# Fitting a nanobody to the helices of uL18

One lysine on bacterial ribosomal protein uL18, part of the large subunit, offers a binder two kinds of chemistry: a greasy stem and a charged tip. Here we compare nanobody mutants against the helical surface around it. Nothing is measured: structures and binding effects alike are computational predictions.

Target: MDKNKKLQSKRLRRRRHVRNKLRGSADQPRLCIQRTLKHFACQVVDDQAGKTLLSASTRDKTVRDQVKAGGNCDAAALVGKLVAEKAAEAGVKTVKLDRGHNKYHGRVKAFADAAREAGLQF

Starting nanobody: QLQLVESGGGLVQAGGSMRLSCAASRNIHGYILGWHRQAPGKQRELVAKIIAGLTDYADSVKGRFTISRDNTKNTVYLQMNSLKVEDTAVYYCAAFRLIYRRYYWGQGTQVTVSS

Co-folded model of the target and the binder:
């Protein structure tokens, strides 16, 4: 047995399992996150319809105008507030948080805490 | 429409302390909350803001002023210590709705610091 094929197959099965548990719908879409050194972004995804319903990021002028840099917890908190506000306007109250491989601390925690404070449930 | 009402201003001696309060007419969870001030003949400037529990201050007030809030009372506070004559201004409570990029302002409260 090729060890690399077996390991790749195991990783693919695990990734599909996690994706299925986090599969979003129109009523409870998936909130996913991307971090880079200088930026933070998120999308609210309806996986059944195959489309992104909402997005917010530190690249948005609305966020950039309120912070000095995009790579800190203040900026991540603003992204959390913004996506929660957009969700409320679109009638999205509850989401499934998909952290991917991101740990729940630092910027991710600041983002999540701000989104919950602004009324988004997850 | 969101309404903000400031209180707690008045006359205070230099070196003294004062606490401002801002009562909101409804839930403030979706807003960035802050205090601004406008001294005579000057432009309104940001003093402090609070974003989901994270605070930011103007350099001129760091270490002397503290912003806080009580979500159960829909109230935001500014504790001002070690007051200077230069802190004399009308202080405005502000709530910023991020998605609309819109400020809501109180009517202001006068703070006068005498030497």
């Amino acid at each position: 047995m090729d060890k690399n094929k077996k390991l790749q197959s195991k990783r693919l099965r695990r990734r599909r399992h996690v994706r299925n548990k986090l599969r979003g719908s129109a009523d409870q879409p998936r909130l996913c996150i991307q971090r880079t050194l200088k930026h933070f972004a998120c999308q609210v995804v309806d996986d059944q319809a195959g489309k992104t319903l909402l997005s917010a990021s530190t690249r948005d002028k609305t966020v950039r105008d309120q912070v000095k840099a995009g790579g800190n917890c203040d900026a991540a908190a603003l992204v959390g507030k913004l996506v929660a506000e957009k969700a409320a306007e679109a009638g999205v109250k509850t989401v499934k948080l998909d952290r991917g491989h991101n740990k729940y601390h630092g910027r991710v925690k600041a983002f999540a805490d701000a989104a919950r404070e602004a009324g988004l449930q997850f | 429409q969101l309404q903000l009402v400031e209180s707690g201003g008045g006359l205070v001696q230099a070196g003294g302390s004062m606490r401002l309060s801002c009562a909101a007419s409804r839930n403030i969870h979706g807003y960035i909350l802050g205090w601004h001030r406008q001294a005579p003949g000057k432009q309104r400037e940001l003093v402090a803001k609070i974003i989901a529990g994270l605070t930011d201050y103007a350099d001129s007030v760091k270490g002397r002023f503290t912003i806080s809030r009580d979500n159960t009372k829909n109230t935001v506070y500014l504790q001002m210590n070690s007051l200077k004559v230069e802190d004399t201004a009308v202080y405005y409570c502000a709530a910023f709705r991020l998605i609309y990029r819109r400020y809501y302002w109180g009517q202001g409260t006068q703070v006068t610091v005498s030497s």

That lysine is target Lys81. Numbering is sequential along each chain, with no antibody scheme. Each mutant edits the running best, initially the starting nanobody, whose binding loops are CDR1, CDR2 and CDR3.

## The leucine patch and its polar rim

Problem: Determine whether H29I+Y31Q+L98S retains, exceeds or falls short of the running best's binding.

Solution: It is predicted to fall far short. Binder Leu98 normally nestles against target Thr62, Leu78, Lys81 and Leu82, while the CDR1 positions meet Lys81. The mutant has no reliable placement. Serine plausibly leaves the greasy patch uncovered, though the edits aren't separated.

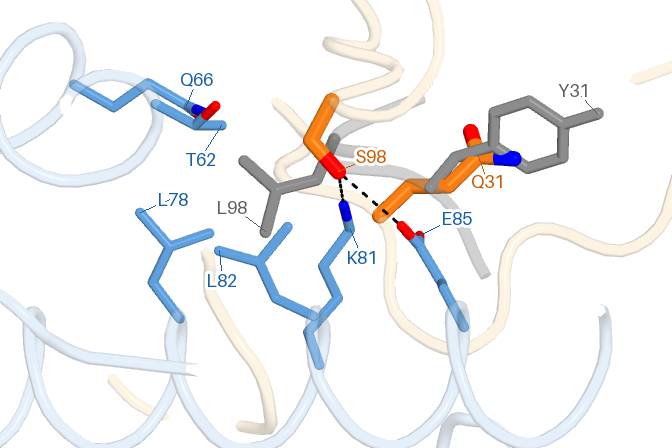
L98S and Y31Q near target Leu78, Lys81 and Leu82, with old side chains gray, new ones orange and target residues blue. The close-ups each come from a single predicted structure, whose polar contacts are dashed; the description keeps to bonds found in a majority of the models.

Problem: Would Y31Q+R97N+R101T bind less well than the running best?

Solution: Yes, less well, the prediction says. Binder Arg97 and Arg101 form salt bridges with target Glu85 and Asp65, respectively. Neutral replacements cannot, which may explain the mutant's uncertain placement.

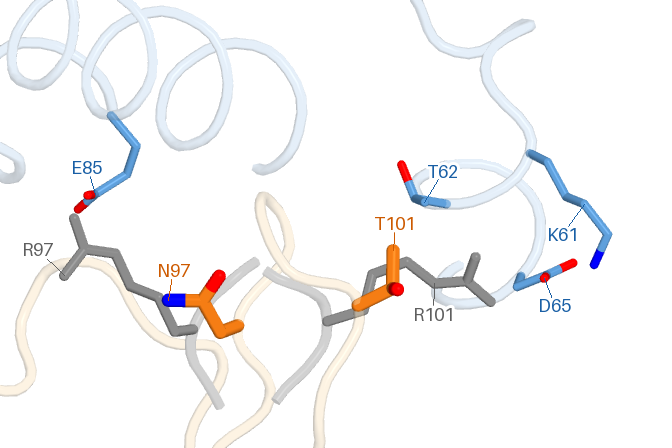
R101T and R97N near target Asp65 and Glu85.

Problem: True or false: K49G changes binding very little.

Solution: False; predicted binding deteriorates sharply. Lys49 in CDR2 hydrogen-bonds to the backbone of target Gln66. Glycine has no side chain to span that gap, and no convincing complex emerges.

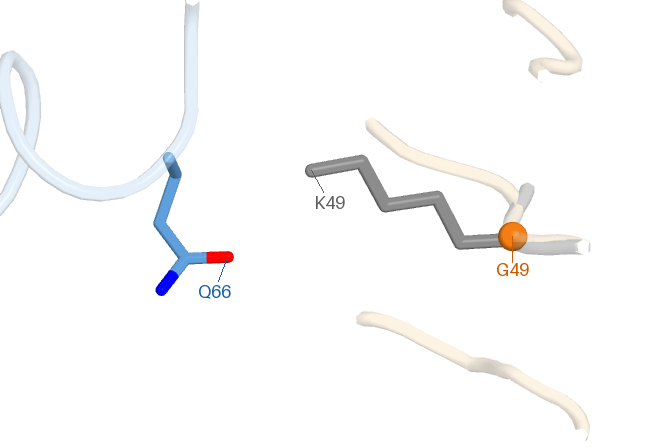
K49G near target Gln66, overlaid on the earlier design's pose.

Problem: Evaluate the effect of R97S on affinity.

Solution: Predicted affinity decreases. Serine cannot keep binder Arg97's salt bridge to target Glu85, and the placement becomes doubtful, suggesting that the starting design leans on this pair.

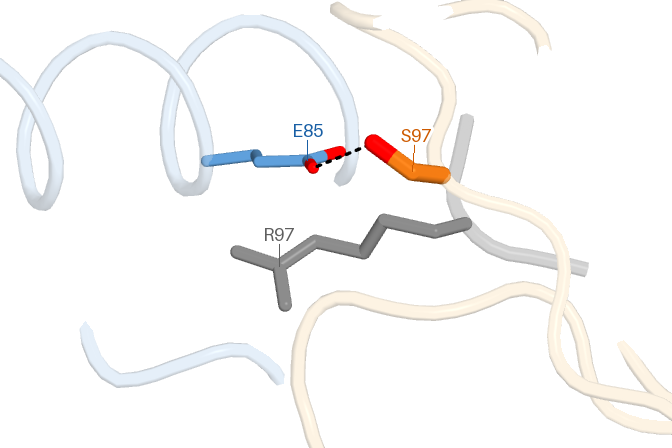
R97S beside target Glu85.

Problem: May I ask whether R101Y is bad news for binding?

Solution: No, it's very good news for predicted binding. In CDR3, Arg101 pairs with target Asp65 but sits near the positive target Lys61. Tyrosine packs against and hydrogen-bonds to both, still touching target Thr62, and probably relieves the repulsion. Binder Leu98 also gains a backbone hydrogen bond, while Ile99 loses one. R101Y carries forward.

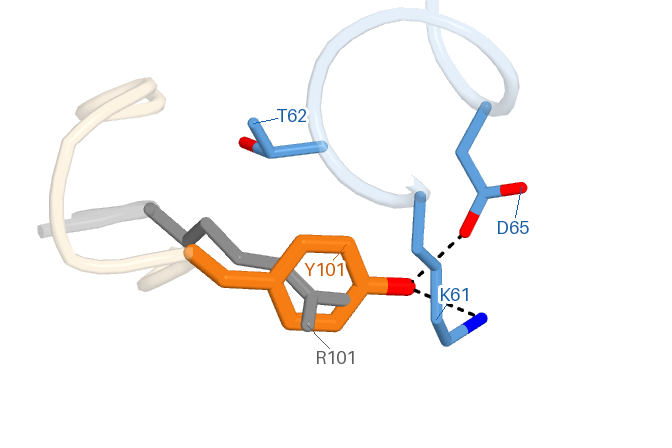
R101Y among target Lys61, Thr62 and Asp65.

Problem: Determine whether L98A+I99D retains, exceeds or falls short of the running best's binding.

Solution: It falls far short in the prediction, with no dependable pose. Alanine shrinks the side chain covering the leucine patch. Aspartate replaces binder Ile99, which lies against target Leu82, Glu85, Lys86 and Glu89, and may repel those glutamates.

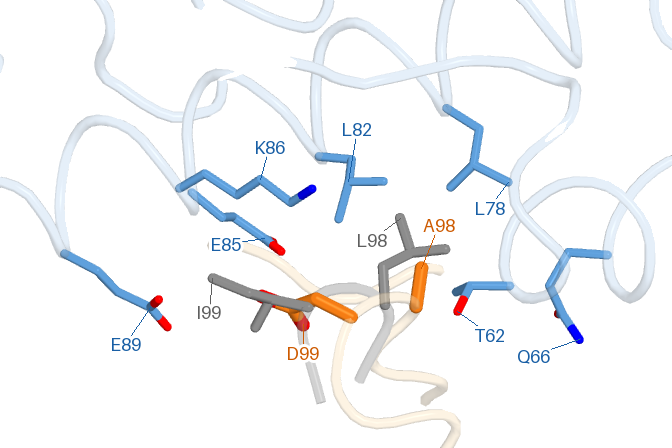
L98A and I99D near target Leu78, Leu82, Glu85 and Glu89.

## CDR2, CDR3 and the acidic edges

Problem: Would G53R bind less well than the running best?

Solution: Yes, it is expected to bind much less well. Neither glycine nor arginine at this CDR2 position touches the target consistently, so the contacts don't explain the loss.

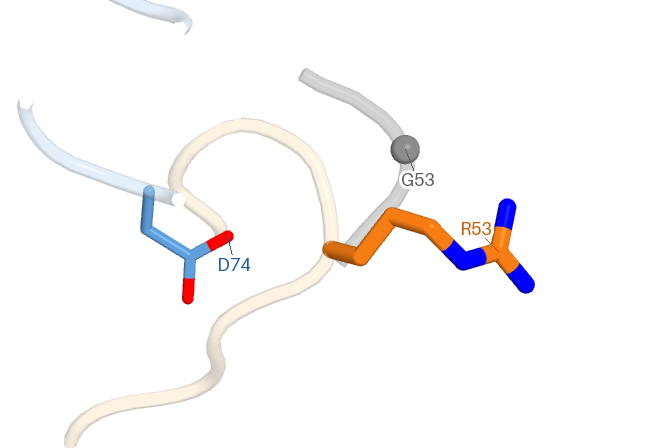
G53R near target Asp74.

Problem: True or false: K49N+Y101Q changes binding very little.

Solution: False; computed binding deteriorates greatly, and the placement is unresolved. Asparagine may be too short for binder Lys49's bonds to target Gln66, and glutamine lacks the ring resting on target Lys61, Thr62 and Asp65.

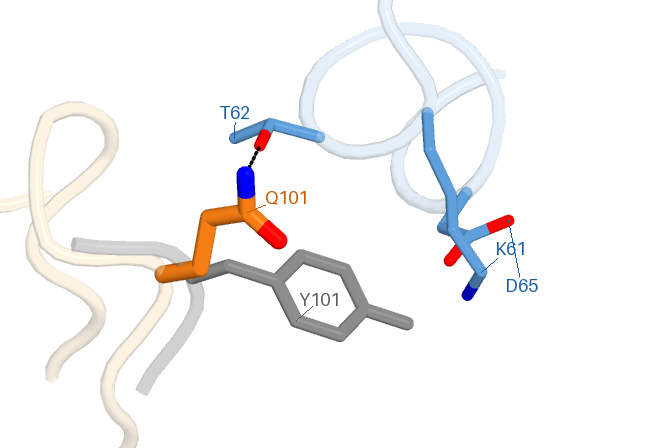
Y101Q near target Lys61, Thr62 and Asp65.

Problem: Evaluate the effect of L54S+R97S+I99L on affinity.

Solution: Predicted affinity increases. Binder Leu54 only grazes target Asp74, whereas serine hydrogen-bonds to it. Ser97 gives up the salt bridge to target Glu85, and Leu99 packs more narrowly, on target Glu85 and Lys86. Since R97S alone hurts the starting design, the companion edits or Tyr101 presumably compensate. All three edits carry forward.

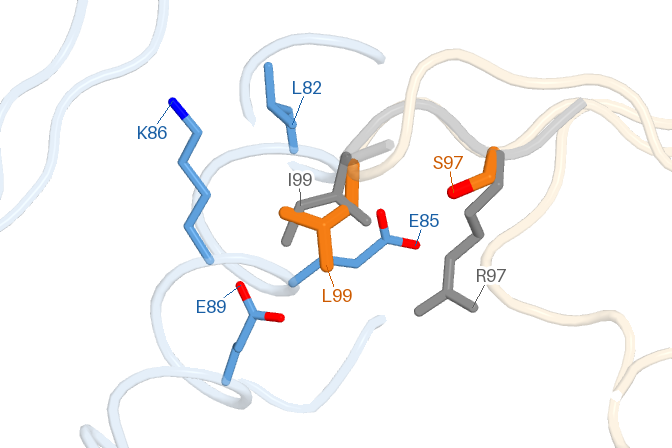
I99L and R97S near target Glu85, Lys86 and Glu89.

Problem: If you don't mind my asking, is I32S+F96N+L98H bad news for binding?

Solution: Yes, the prediction is very bad news. Binder Ile32 and Phe96 lean on target Gln66, while binder Ile32 and Leu98 cover target Leu78. More polar replacements probably undo this packing, and no trustworthy pose remains.

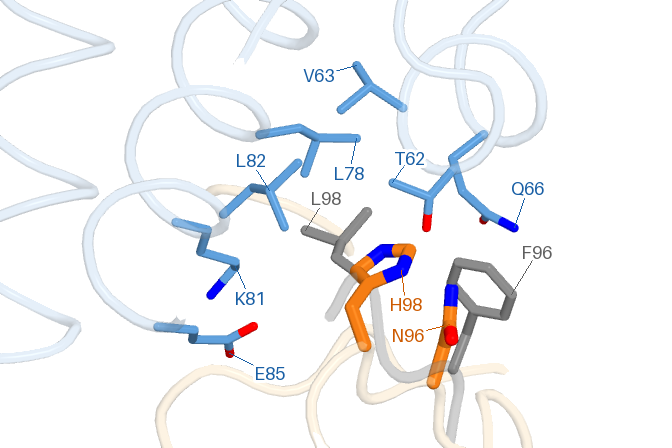
L98H and F96N near target Gln66, Leu78 and Leu82, overlaid on the earlier design's pose.

## CDR1 and its neighboring loops

Problem: Determine whether G30E+L99R+Y101N retains, exceeds or falls short of the running best's binding.

Solution: Its modelled binding falls far short. Binder Glu30 gains a backbone hydrogen bond to target Lys81 but approaches the like-charged target Glu85. Arg99 trades packing for a salt bridge with target Glu89, and Asn101 loses target Lys61 and Asp65. The new bonds apparently cannot cover these costs.

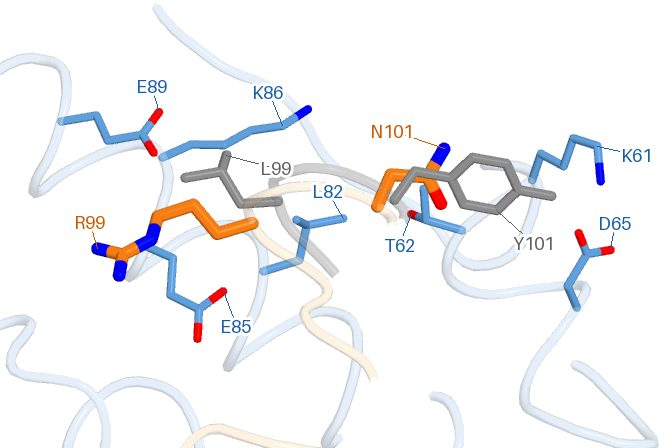
L99R and Y101N near target Lys61, Asp65 and Glu89.

Problem: Would G30H+L98F bind less well than the running best?

Solution: Yes, far less well by prediction, with no settled pose. Binder Gly30 only brushes target Lys81 and Glu85, whereas Leu98 is closely surrounded. Phenylalanine may be too bulky there, though the histidine could also be responsible.

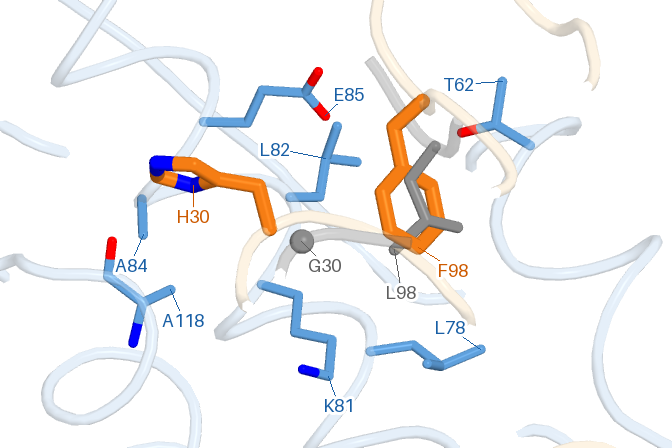
L98F and G30H near target Leu78, Lys81 and Glu85.

Problem: True or false: H29R changes binding very little.

Solution: True, as predicted here. Arginine keeps binder His29's backbone hydrogen bond to target Lys81 but loses its contacts with target Glu117. Binder framework Arg69 gains a salt bridge to that glutamate, perhaps compensating. His29 stays.

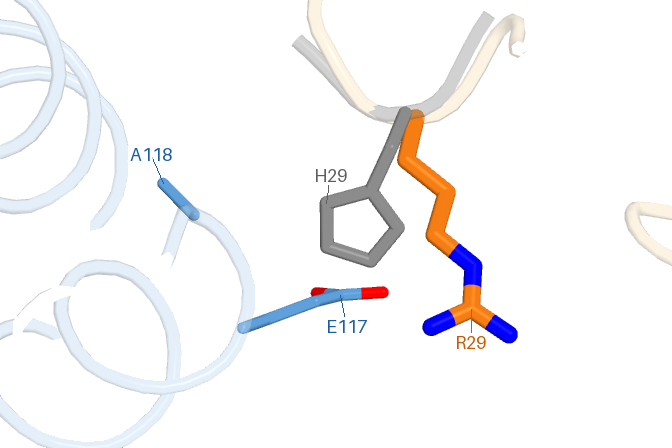
H29R beside target Glu117 and Ala118.

Problem: Evaluate the effect of H29R+I51D+Y101N on affinity.

Solution: Computed affinity decreases steeply. The nanobody sits differently, and none of the edited positions holds a steady contact. Since H29R alone is tolerated, the likelier causes are losing the tyrosine and putting an acid where binder Ile51 meets target Asp74 and Leu78.

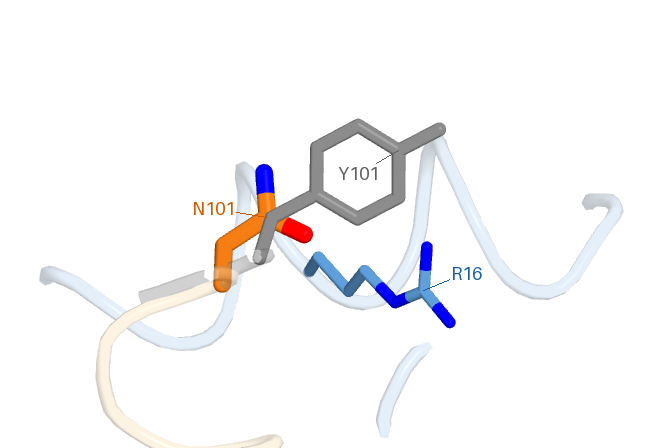
Y101N and target Arg16, with the old binder overlaid on the new pose.

Problem: May I ask whether G30I+G53Y is bad news for binding?

Solution: No, it's good news for predicted binding. Both glycines merely skim the target. Binder Ile30 now packs against target Glu85 and Ala118, while Tyr53 covers target Cys73, Asp74 and Ala110 and adds a backbone hydrogen bond to Asp74. The added packing plausibly outweighs hydrogen bonds lost at binder His29 and Lys49. Neither edit can claim sole credit, and both carry forward.

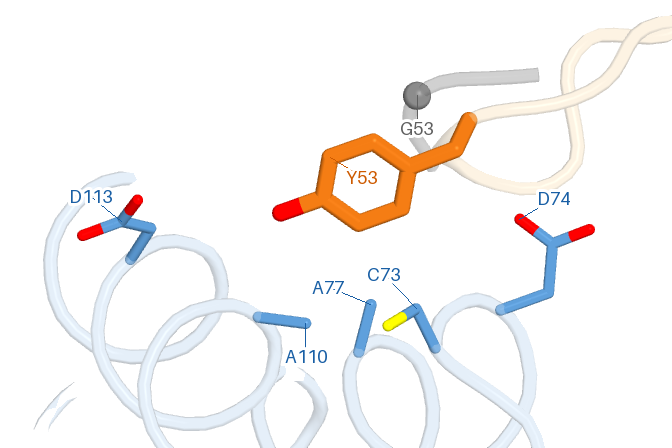
G53Y near target Cys73, Asp74 and Ala110.

Problem: Determine whether I32N+A52T+L99M retains, exceeds or falls short of the running best's binding.

Solution: It is expected to fall far short. Binder Met99 keeps leucine's contacts, so suspicion falls elsewhere. Asn32 swaps packing on target Gln66 and Leu78 for a hydrogen bond to Gln66. Binder position 52 shifts from target Asp74 to Ala77, and Ser54 loses its backbone bond to that aspartate.

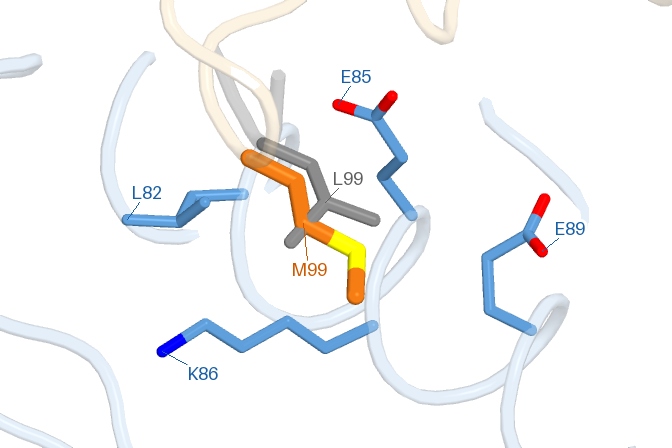
L99M near target Glu85, Lys86 and Glu89.

Problem: Would N27Y+L98N bind less well than the running best?

Solution: Yes, predicted binding is much weaker, and the pose is uncertain. Binder Asn27 hydrogen-bonds to the backbone of target Glu117, which tyrosine may not manage. At 98, asparagine is roughly leucine's size but probably too polar for the leucine patch.

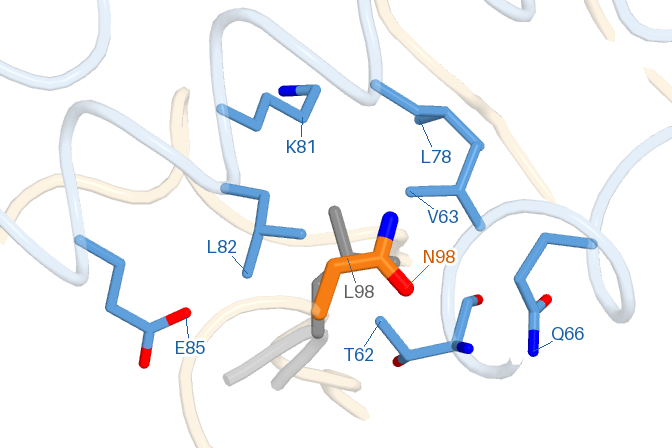
L98N near target Leu78 and Leu82, overlaid on the earlier design's pose.

Problem: True or false: H29R+I51F changes binding very little.

Solution: True; predicted binding is about the same. Binder Arg29 forms a salt bridge with target Glu117, and Phe51 extends isoleucine's packing to target Val67. Hydrogen bonds lost from binder Asn27 and Ser97 may cancel those gains. Neither edit is kept.

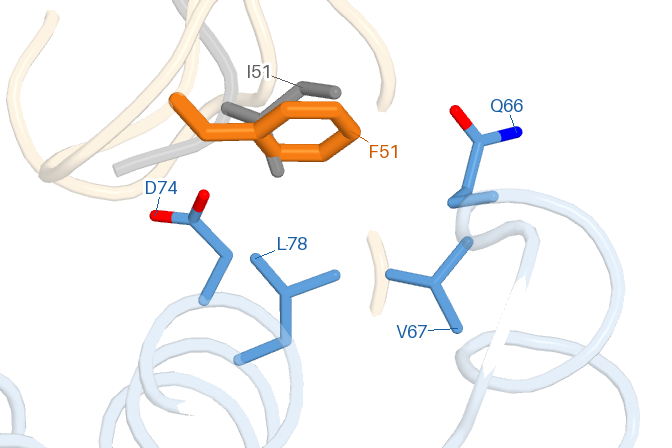
I51F near target Val67, Asp74 and Leu78.

## What uL18 wants from a binder

The best design overall carries G30I+G53Y+L54S+R97S+I99L+R101Y and is predicted to bind far better than the start.

Its sequence: QLQLVESGGGLVQAGGSMRLSCAASRNIHIYILGWHRQAPGKQRELVAKIIAYSTDYADSVKGRFTISRDNTKNTVYLQMNSLKVEDTAVYYCAAFSLLYYRYYWGQGTQVTVSS

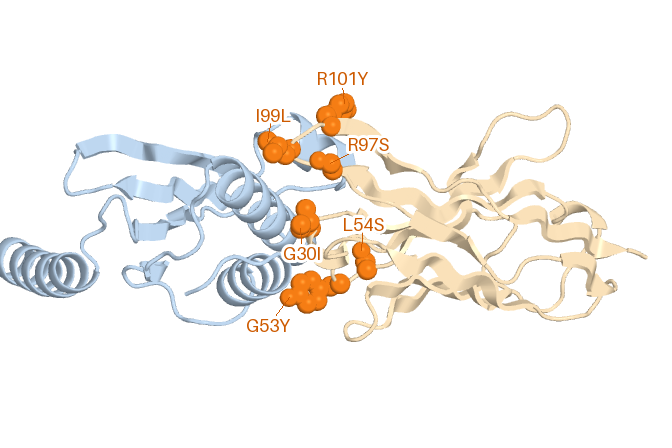
The whole final complex, target pale blue and binder pale orange, with side chains that differ from the start as orange spheres.

The predictions favor a hydrophobic center, with binder Leu98 against target Leu78 and Leu82, flanked by binder Ile32 and Ile51. Every mutant replacing Leu98 fares far worse, although each also carries other edits. Position 51 accepts phenylalanine, at least alongside H29R.

Around that center, they favor neutral side chains that pack or hydrogen-bond against charged target residues. The clearest case is binder Tyr101, between target Lys61 and Asp65. Binder Tyr53 and Ser54 near target Asp74, and binder Ile30 and Leu99 near target Glu85, all belong to favorable combinations. The long side chain of binder Lys49 also looks worth keeping.

They disfavor small or polar residues in the center, acids beside the target's acids, and arginine at binder position 53. On this surface, a new salt bridge does not by itself ensure better predicted binding.